User: A histidine on a loop of my target, an MmcQ-like protein from Frondihabitans, is ringed by side chains from a 72-residue minibinder.

The target is: MEQDAALDFCTNRPAAELKHPFGFETAVFTVRGKVFAIVPLDSDQASITLKCSPPDAEELVREHDAVTPGYHMNKRHWITVELDGSLPEGLEADLIDESYRLVIATLPKAQRPVA

The starting binder is: SEYKKIFKEAIELVKKQKISEEKKEQMILSINFYAENFPLFQNLDEASPEEAEQAIENAYSFVEDLFKKYVQ

Backbone model:
């Protein structure tokens, strides 16, 4: 998945909002004010930082060189995924969807987006 | 708590910097956004001692990097 494709995928999540709280070189995607994806725009290596369950984060980091614990974050719940083409097809999109779903689950039911 | 105090003290330090008001506003926005969105389990008091220490270290690291970016 290319950086532009990852940005488009995040943008197309229900009620997703793009923000730049850390400067314009960093895209931050929120839903109802909660972060589900962070995309550095000016890195030589495209990457995305996503929310992840602790068991899945441990497995992904162990199984894939392209997956590392999230920097500045709770390393049990956040991963950074390099978009270097090394991951199985569709996994990057599935991880974005899962991050979004995990964040949605933290919202009161009345605030959850209706797809 | 010590965690929230880190961000309060960082904001006060930003206000004292000899930098543009635009940079101060951006730094304060960044600190508040980080504090609201990133570090924790629902409650720092419910974290293990190791998790609480990690959250504090992450907050200091974030603030240090933020100052390096906007204030040399």
């Amino acid at each position: 998945m290319e950086q532009d494709a990852a940005l488009d995928f995040c943008t197309n999540r229900p009620a997703a909002e793009l923000k730049h709280p850390f400067g314009f070189e960093t895209a931050v995607f929120t839903v109802r004010g909660k972060v589900f994806a962070i995309v550095p725009l000016d890195s030589d290596q495209a990457s995305i930082t996503l929310k992840c369950s602790p068991p899945d984060a441990e497995e992904l980091v162990r199984e894939h060189d392209a997956v590392t614990p999230g920097y500045h974050m709770n390393k049990r719940h956040w991963i950074t995924v390099e978009l270097d083409g090394s991951l199985p097809e569709g996994l990057e999109a599935d991880l974005i969807d899962e991050s979004y779903r995990l964040v949605i689950a933290t919202l009161p039911k009345a605030q959850r987006p209706v797809a | 708590s010590e965690y929230k105090k880190i961000f309060k003290e960082a904001i006060e330090l930003v206000k004292k910097q000899k930098i543009s008001e635009e940079k101060k506003e951006q730094m304060i926005l960044s600190i508040n956004f980080y504090a609201e969105n990133f570090p924790l389990f629902q409650n720092l008091d419910e974290a293990s001692p190791e998790e609480a220490e990690q959250a504090i270290e992450n907050a200091y690291s974030f603030v240090e990097d933020l100052f390096k970016k906007y204030v040399q």

Model: That is target His72, which binder helices 2 and 3 meet alongside a hydrophobic patch around target Phe22 and Val35. Every structure and effect here is computed, with nothing measured in a lab. Each binder mutant is compared with the baseline, the best design so far.

User: Binder Asn37 touches target Val35, and binder Phe38 touches target Phe22, Val35, Ile38, Met73 and Trp78. Is the interaction likely to be reinforced by p.Asn37Asp/p.Phe38Arg?

Model: No, likely undermined. No reliable bound arrangement emerges, perhaps because two charges now face a largely nonpolar surface.

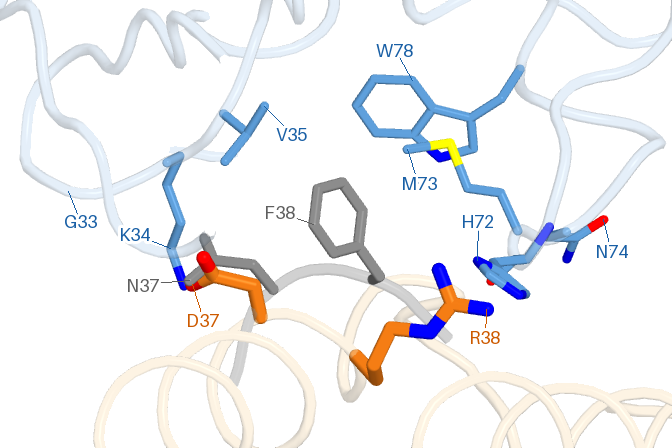
Binder p.Asn37Asp/p.Phe38Arg is overlaid on the baseline pose near target Val35 and Trp78, with old side chains gray, new ones orange and target residues blue. Each close-up shows one of several predicted models, with close polar atoms joined by dashes; the text goes by what most predictions agree on, which may be fewer bonds.

User: Binder Glu2 has no steady partner, while binder Asn58 touches target His72 and hydrogen-bonds to the target's Met73 backbone. Give me a call on p.Glu2Ser/p.Asn58Asp: keep, cut, or indifferent?

Model: Indifferent; predicted binding is flat, so the baseline stays. Binder Asp58 still touches target His72, and its salt bridge to target Lys75 may offset the lost hydrogen bond.

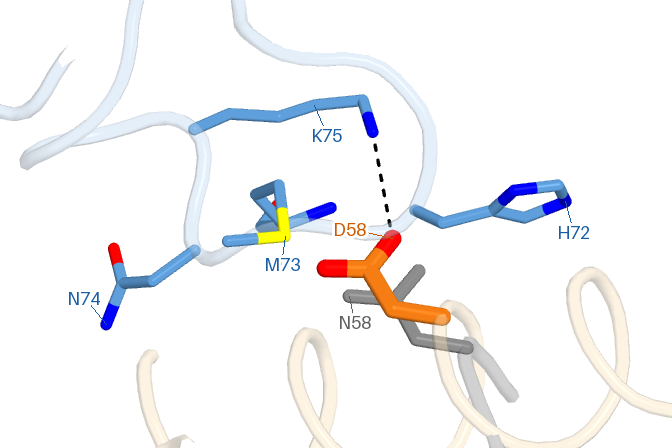
Binder p.Asn58Asp is shown with target His72, Met73 and Lys75.

User: Binder Phe33 nestles among target Pro21, Phe22, Val28 and Val35, and binder Phe62 against target Phe22 and His72. Suppose p.Phe33Asn/p.Phe62Tyr were introduced. What would happen to binding?

Model: It would probably weaken. The binder's placement becomes uncertain. Small, polar asparagine plausibly covers the patch poorly, though the added hydroxyl could also matter.

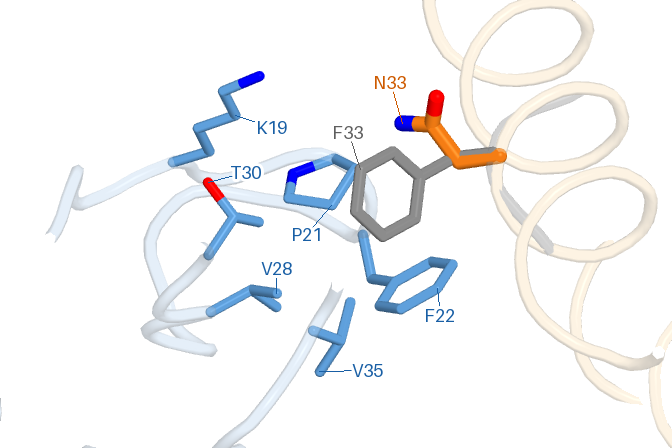
Binder p.Phe33Asn is overlaid on the baseline pose near target Phe22 and Val28.

User: Binder Phe41 rests on target Asn74, and binder Glu51 forms a salt bridge with target Arg76. Is p.Phe41Thr/p.Glu51Gln likely to reinforce the interaction?

Model: No, it is likely left as is, and neither substitution carries forward. The threonine has no steady contact and the glutamine only grazes target Arg76, so both original contacts seem dispensable here.

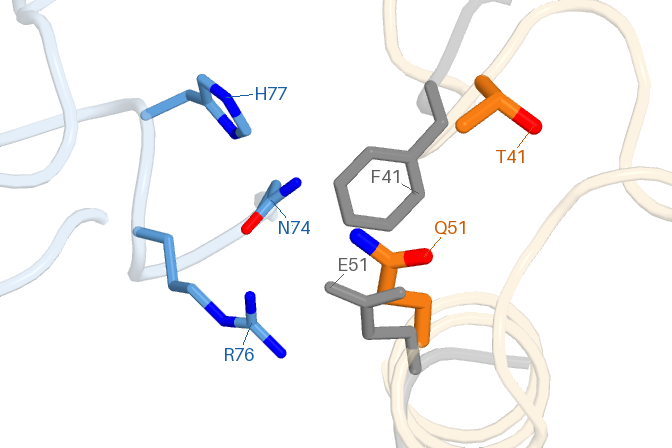
Binder p.Phe41Thr/p.Glu51Gln is shown with target Asn74 and Arg76.

User: What is your call on p.Phe33Ala/p.Phe41Asp, removing the rings on the hydrophobic patch and target Asn74?

Model: Cut; modelled binding worsens. No dependable complex forms, possibly because alanine leaves much of the patch uncovered.

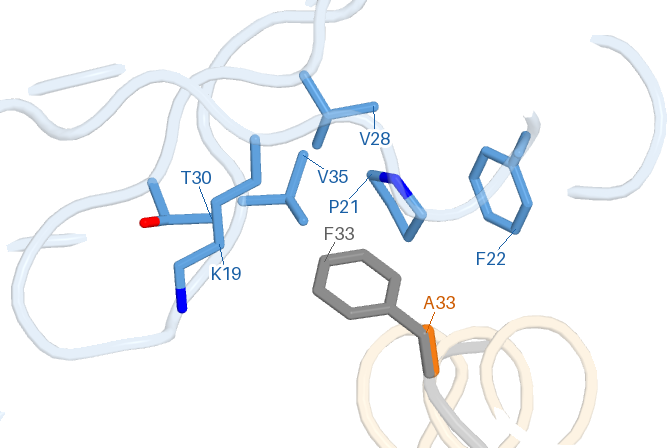
Binder p.Phe33Ala is overlaid on the baseline pose near target Val28 and Val35.

User: Binder Ser61 hydrogen-bonds to target His72. Suppose it changed along with the partner of target Arg76, in p.Glu51Arg/p.Ser61Thr?

Model: Binding would probably weaken. The new contacts are unclear, but arginine could repel target Arg76, and threonine's extra methyl could crowd target His72.

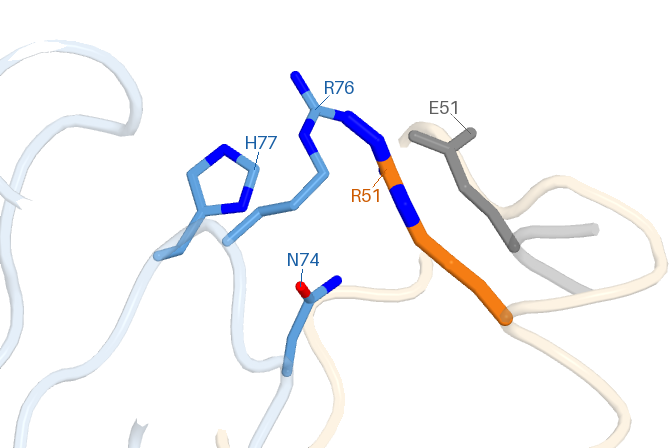
Binder p.Glu51Arg is shown with target Arg76 and His77.

User: Back at the hydrophobic patch and target Asn74, is the interaction reinforced by p.Phe33Met/p.Phe41Lys?

Model: No, likely undermined, with no trustworthy placement. Flexible methionine may be a poor stand-in for a flat ring, although the lysine's effect cannot be separated.

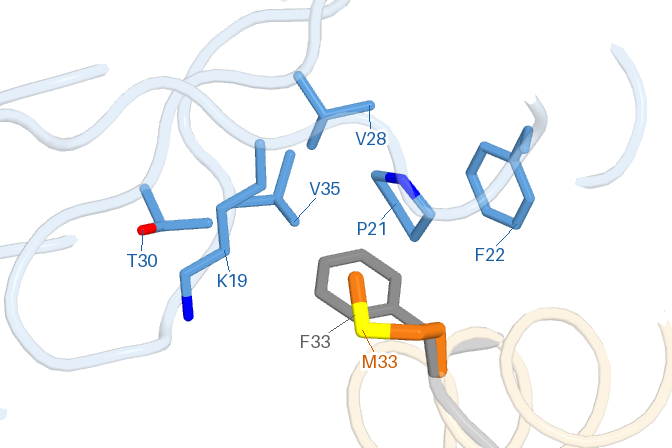
Binder p.Phe33Met is overlaid on the baseline pose near target Pro21 and Phe22.

User: Keep or cut p.Phe38Glu/p.Asn58His, replacing the ring that reaches target Trp78 and the amide bonded to target Met73?

Model: Cut; binding is expected to worsen. The geometry is unresolved, but burying glutamate among nonpolar groups would presumably be costly.

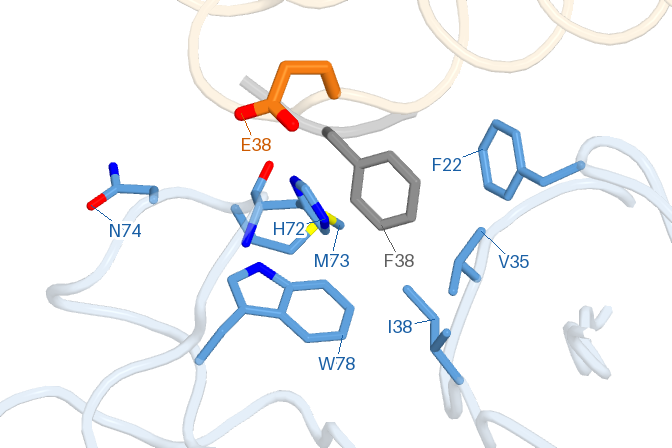
Binder p.Phe38Glu is shown with target Ile38, Met73 and Trp78.

User: Binder Ser30 hydrogen-bonds to the target's Pro21 backbone and touches its Phe22. What would p.Ser30Met/p.Glu51Met do, also replacing the partner of target Arg76?

Model: It would probably weaken binding. No convincing fit emerges. Methionine lacks serine's hydroxyl and may be too large for its place.

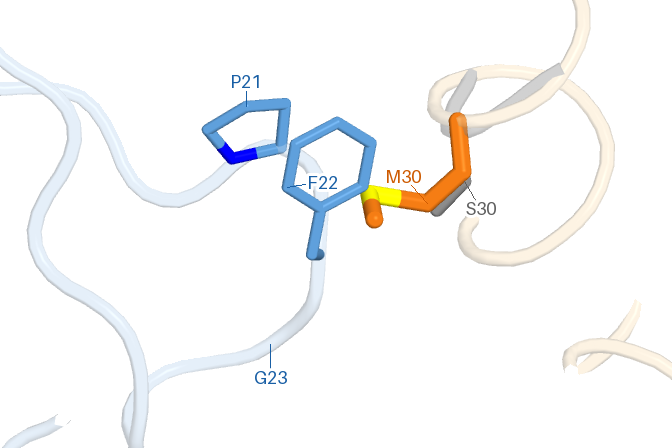
Binder p.Ser30Met is overlaid on the baseline pose near target Pro21 and Phe22.

User: Binder Tyr34 lies against target His72 and hydrogen-bonds to its backbone, while binder Phe41 meets target Asn74. Does p.Tyr34Asn/p.Phe41Ala reinforce the interaction?

Model: No, it likely undermines it. The binder has no settled position, perhaps because asparagine is too short to replace tyrosine's contacts.

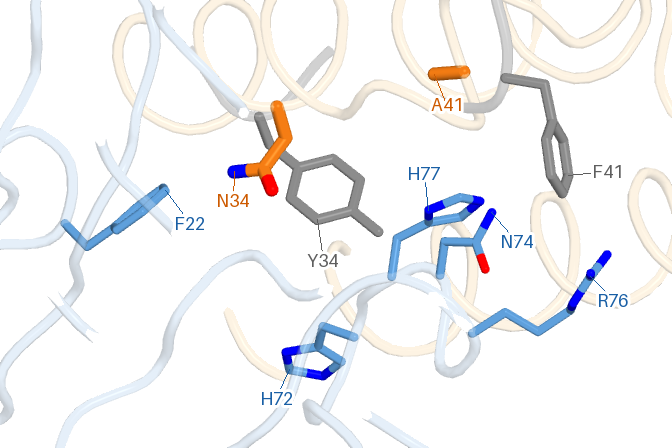
Binder p.Tyr34Asn/p.Phe41Ala is overlaid on the baseline pose near target His72 and Asn74.

User: Your call on p.Phe41Gly/p.Phe62Ile, replacing one ring on target Asn74 and another on target Phe22 and His72?

Model: Cut; computed binding worsens, and the interface is poorly defined. Glycine may loosen helix 2, and isoleucine may fail to span the two target rings.

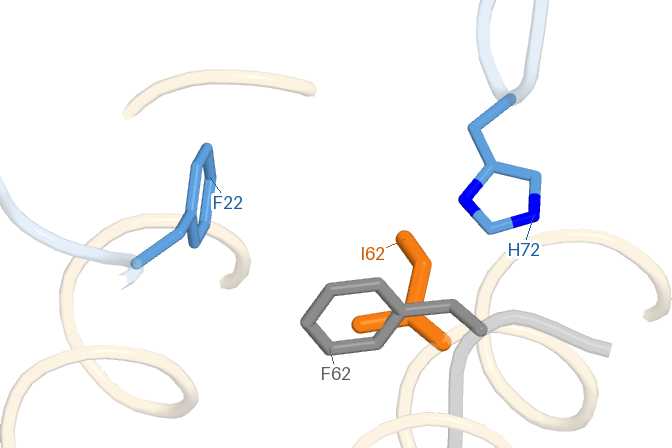
Binder p.Phe62Ile is shown with target Phe22 and His72.

User: Binder Asp65 hydrogen-bonds to target Tyr71 and His72, and binder Tyr34 also holds that histidine. Suppose p.Tyr34Lys/p.Asp65Ala were introduced?

Model: Binding would probably weaken. No contacts can be assigned with confidence, plausibly because target His72 loses two partners at once.

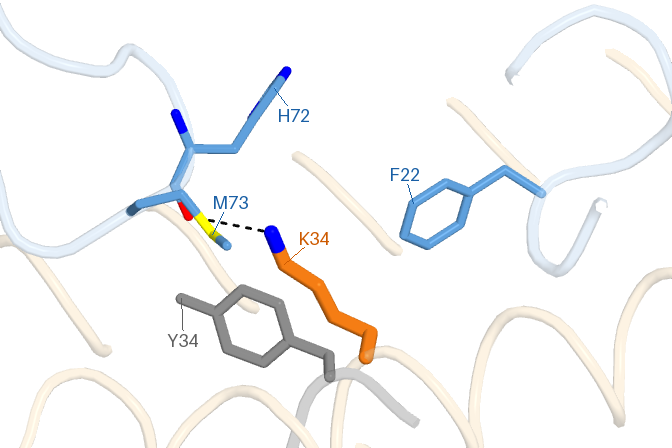
Binder p.Tyr34Lys is shown with target Phe22, His72 and Met73.

User: Binder Lys69 pairs with target Glu25 and the target's Phe22 backbone, while binder Phe38 sits on the hydrophobic patch. Is the interaction reinforced by p.Phe38Arg/p.Lys69Leu?

Model: No, likely undermined. The bound arrangement is doubtful. Either charge on the patch or the loss of lysine's polar contacts could be responsible.

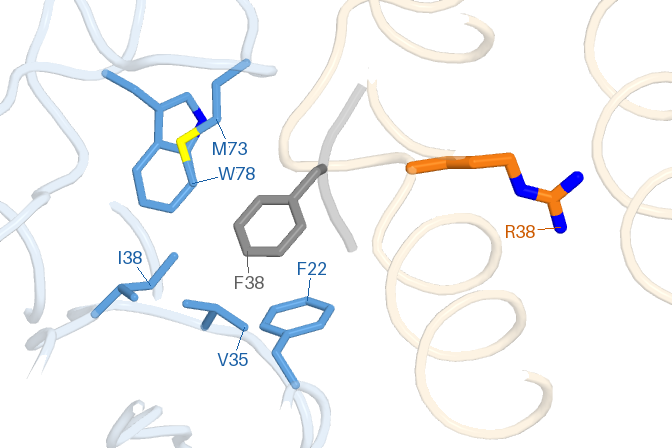
Binder p.Phe38Arg is overlaid on the baseline pose near target Val35 and Trp78.

User: Keep or cut p.Phe33Val/p.Glu51Gln, at the hydrophobic patch and the salt bridge to target Arg76?

Model: Cut; predicted binding worsens, with no clear placement. The same glutamine is tolerated in an earlier mutant, so suspicion falls on valine, which is hydrophobic but probably too small.

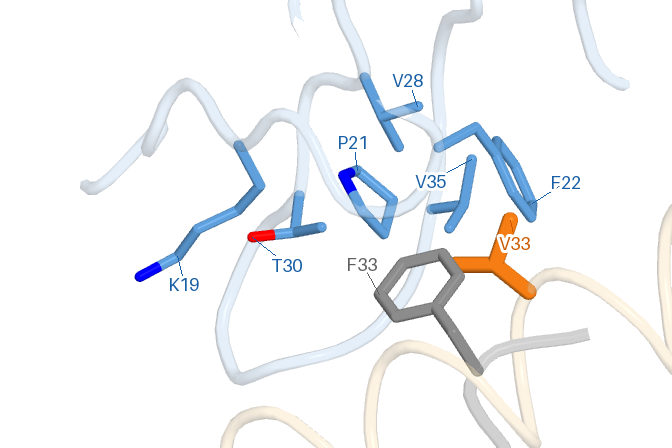
Binder p.Phe33Val is shown with target Phe22, Val28 and Val35.

User: Binder Glu36 has no steady contact, and binder Asn58 engages target His72 and Met73. What would happen with p.Glu36Asp/p.Asn58Val?

Model: Binding would likely improve greatly, and this mutant becomes the baseline. The aspartate brushes target Lys34, while the valine touches target His72 without bonding to target Met73.

Elsewhere, binder Phe33 gains target Thr30, binder Tyr34 gains target Phe22, and binder Asn37 bonds to the target's Gly33 backbone. Binder Phe38 leaves target Phe22, Val35 and Ile38. Helix 2 seems to reseat itself, but neither substitution can take sole credit.

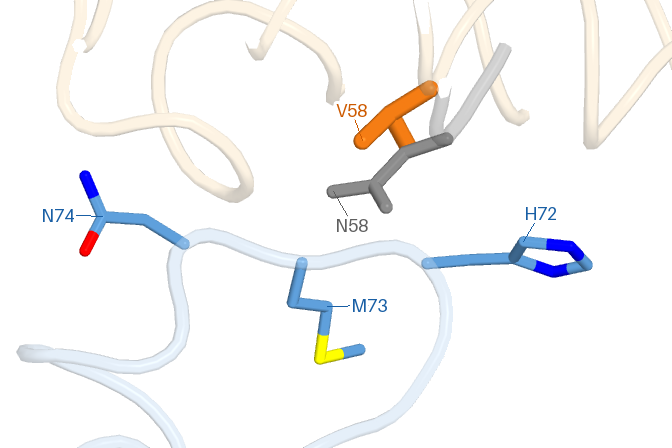
Binder p.Asn58Val is shown with target His72, Met73 and Asn74.

User: Binder Phe33 now covers the patch and target Thr30, and binder loop residue Asn43 hydrogen-bonds to target His77. Is the interaction reinforced by p.Phe33Trp/p.Asn43Thr?

Model: No, likely undermined severely. Tryptophan stays on the patch but loses target Thr30, and threonine touches target Asn74 and His77 without the hydrogen bond. Binder Asn37 also loses its bond to target Gly33. The larger ring may displace the helix, or the loop bond may matter.

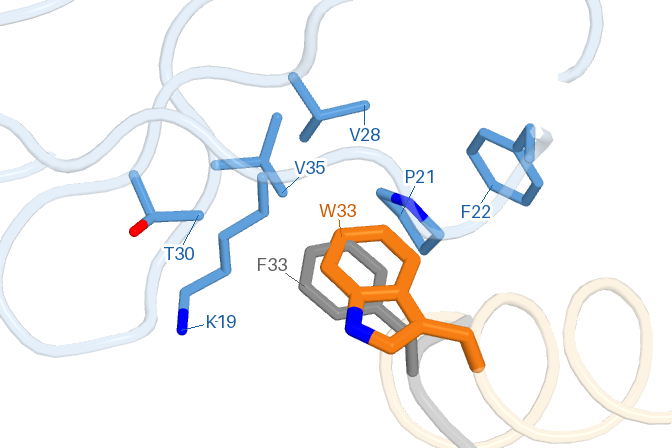
Binder p.Phe33Trp is shown with target Phe22, Thr30 and Val35.

User: Binder Asn37 hydrogen-bonds to the target backbone at Gly33 and Val35, while binder Glu64 has no steady partner. Your call on p.Asn37Gln/p.Glu64Asp?

Model: Keep; predicted binding improves, and both join the baseline. Glutamine retains both bonds, and aspartate makes no lasting contact. Binder Phe33 loses target Thr30, and binder Leu40 loses target Val103. These contacts do not explain the gain.

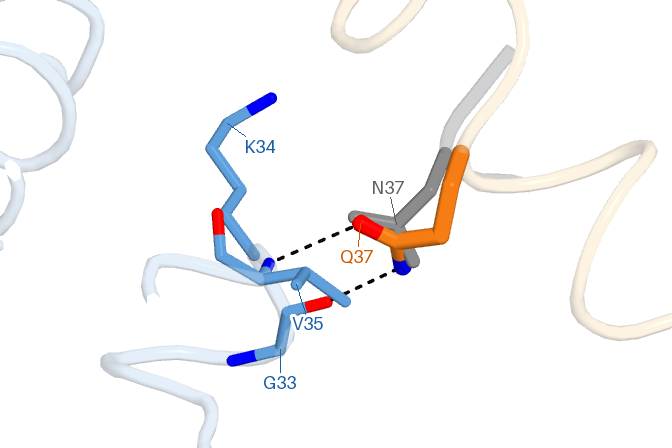
Binder p.Asn37Gln is shown with target Gly33, Lys34 and Val35.

User: Binder Gln26 hydrogen-bonds to the target's Pro21 backbone, and binder Asp65 to target Tyr71 and His72. Suppose p.Gln26Phe/p.Asp65Tyr were introduced?

Model: Binding would probably weaken sharply. Phenylalanine lies against target Pro21, Phe22 and Gly23, and tyrosine against target His72, but those hydrogen bonds disappear. Aromatic packing apparently cannot compensate.

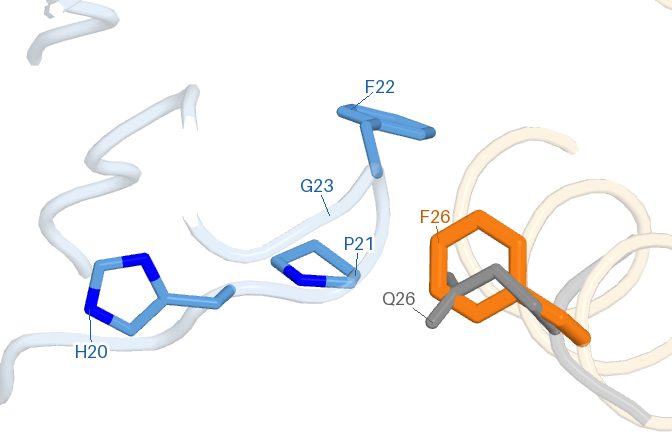
Binder p.Gln26Phe is shown with target Pro21, Phe22 and Gly23.

User: Binder Leu29 touches target Pro21, and binder Val58 touches target His72. Is the interaction reinforced by p.Leu29Gln/p.Val58Asn?

Model: Yes, likely reinforced, making this mutant the baseline. Glutamine keeps the packing and adds hydrogen bonds to the target backbone at His20 and Pro21. The restored asparagine bonds to target Met73 again, and binder Ser61 regains its bond to target His72. The added bonds plausibly explain the gain, though each substitution's share is unknown.

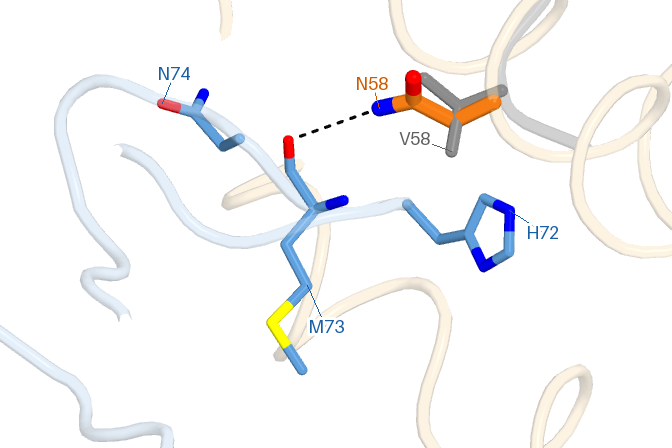
Binder p.Val58Asn is shown with target His72 and Met73.

User: Which design comes out best overall?

Model: That baseline, predicted to bind far better than the start and modelled with a confident interface. It carries p.Leu29Gln/p.Glu36Asp/p.Asn37Gln/p.Glu64Asp.

Its sequence is: SEYKKIFKEAIELVKKQKISEEKKEQMIQSINFYADQFPLFQNLDEASPEEAEQAIENAYSFVDDLFKKYVQ

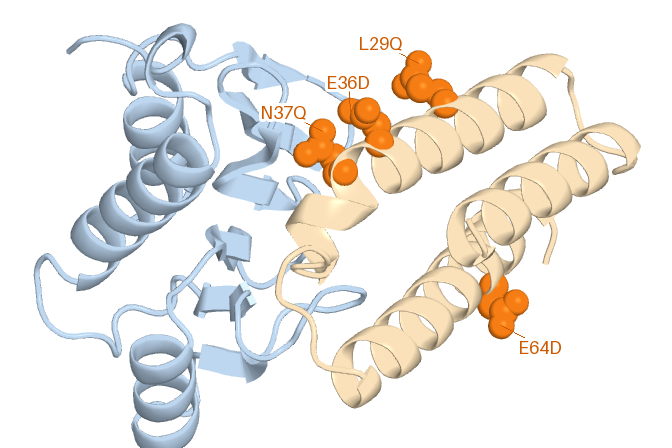
The whole complex shows the target in pale blue and the binder in pale orange, with side chains that differ from the start as orange spheres.

User: What does this target want from a binder?

Model: The predictions favor an aromatic center bordered by hydrogen bonds, though paired substitutions make each position's role an inference. Binder Phe33 covers the hydrophobic patch, and every mutant replacing it fares worse. Binder Tyr34 and Phe62 bridge target Phe22 and His72. Binder Leu40 and Phe41 end up against target Val35 and Trp78, while binder Phe38 drops out of the interface.

Around these, the models favor polar groups that reach the target's backbone: binder Gln29, Ser30, Gln37, Gln42 and Asn58. Binder Ser61 and Asp65 hydrogen-bond to target His72, and binder Asn43 to target His77. Binder Lys69 and Glu51 pair with target Glu25 and Arg76 respectively, although the latter bridge looks optional in the starting design.

The predictions argue against putting charge on the hydrophobic patch, resizing binder Phe33, or trading the bordering hydrogen bonds for bulk.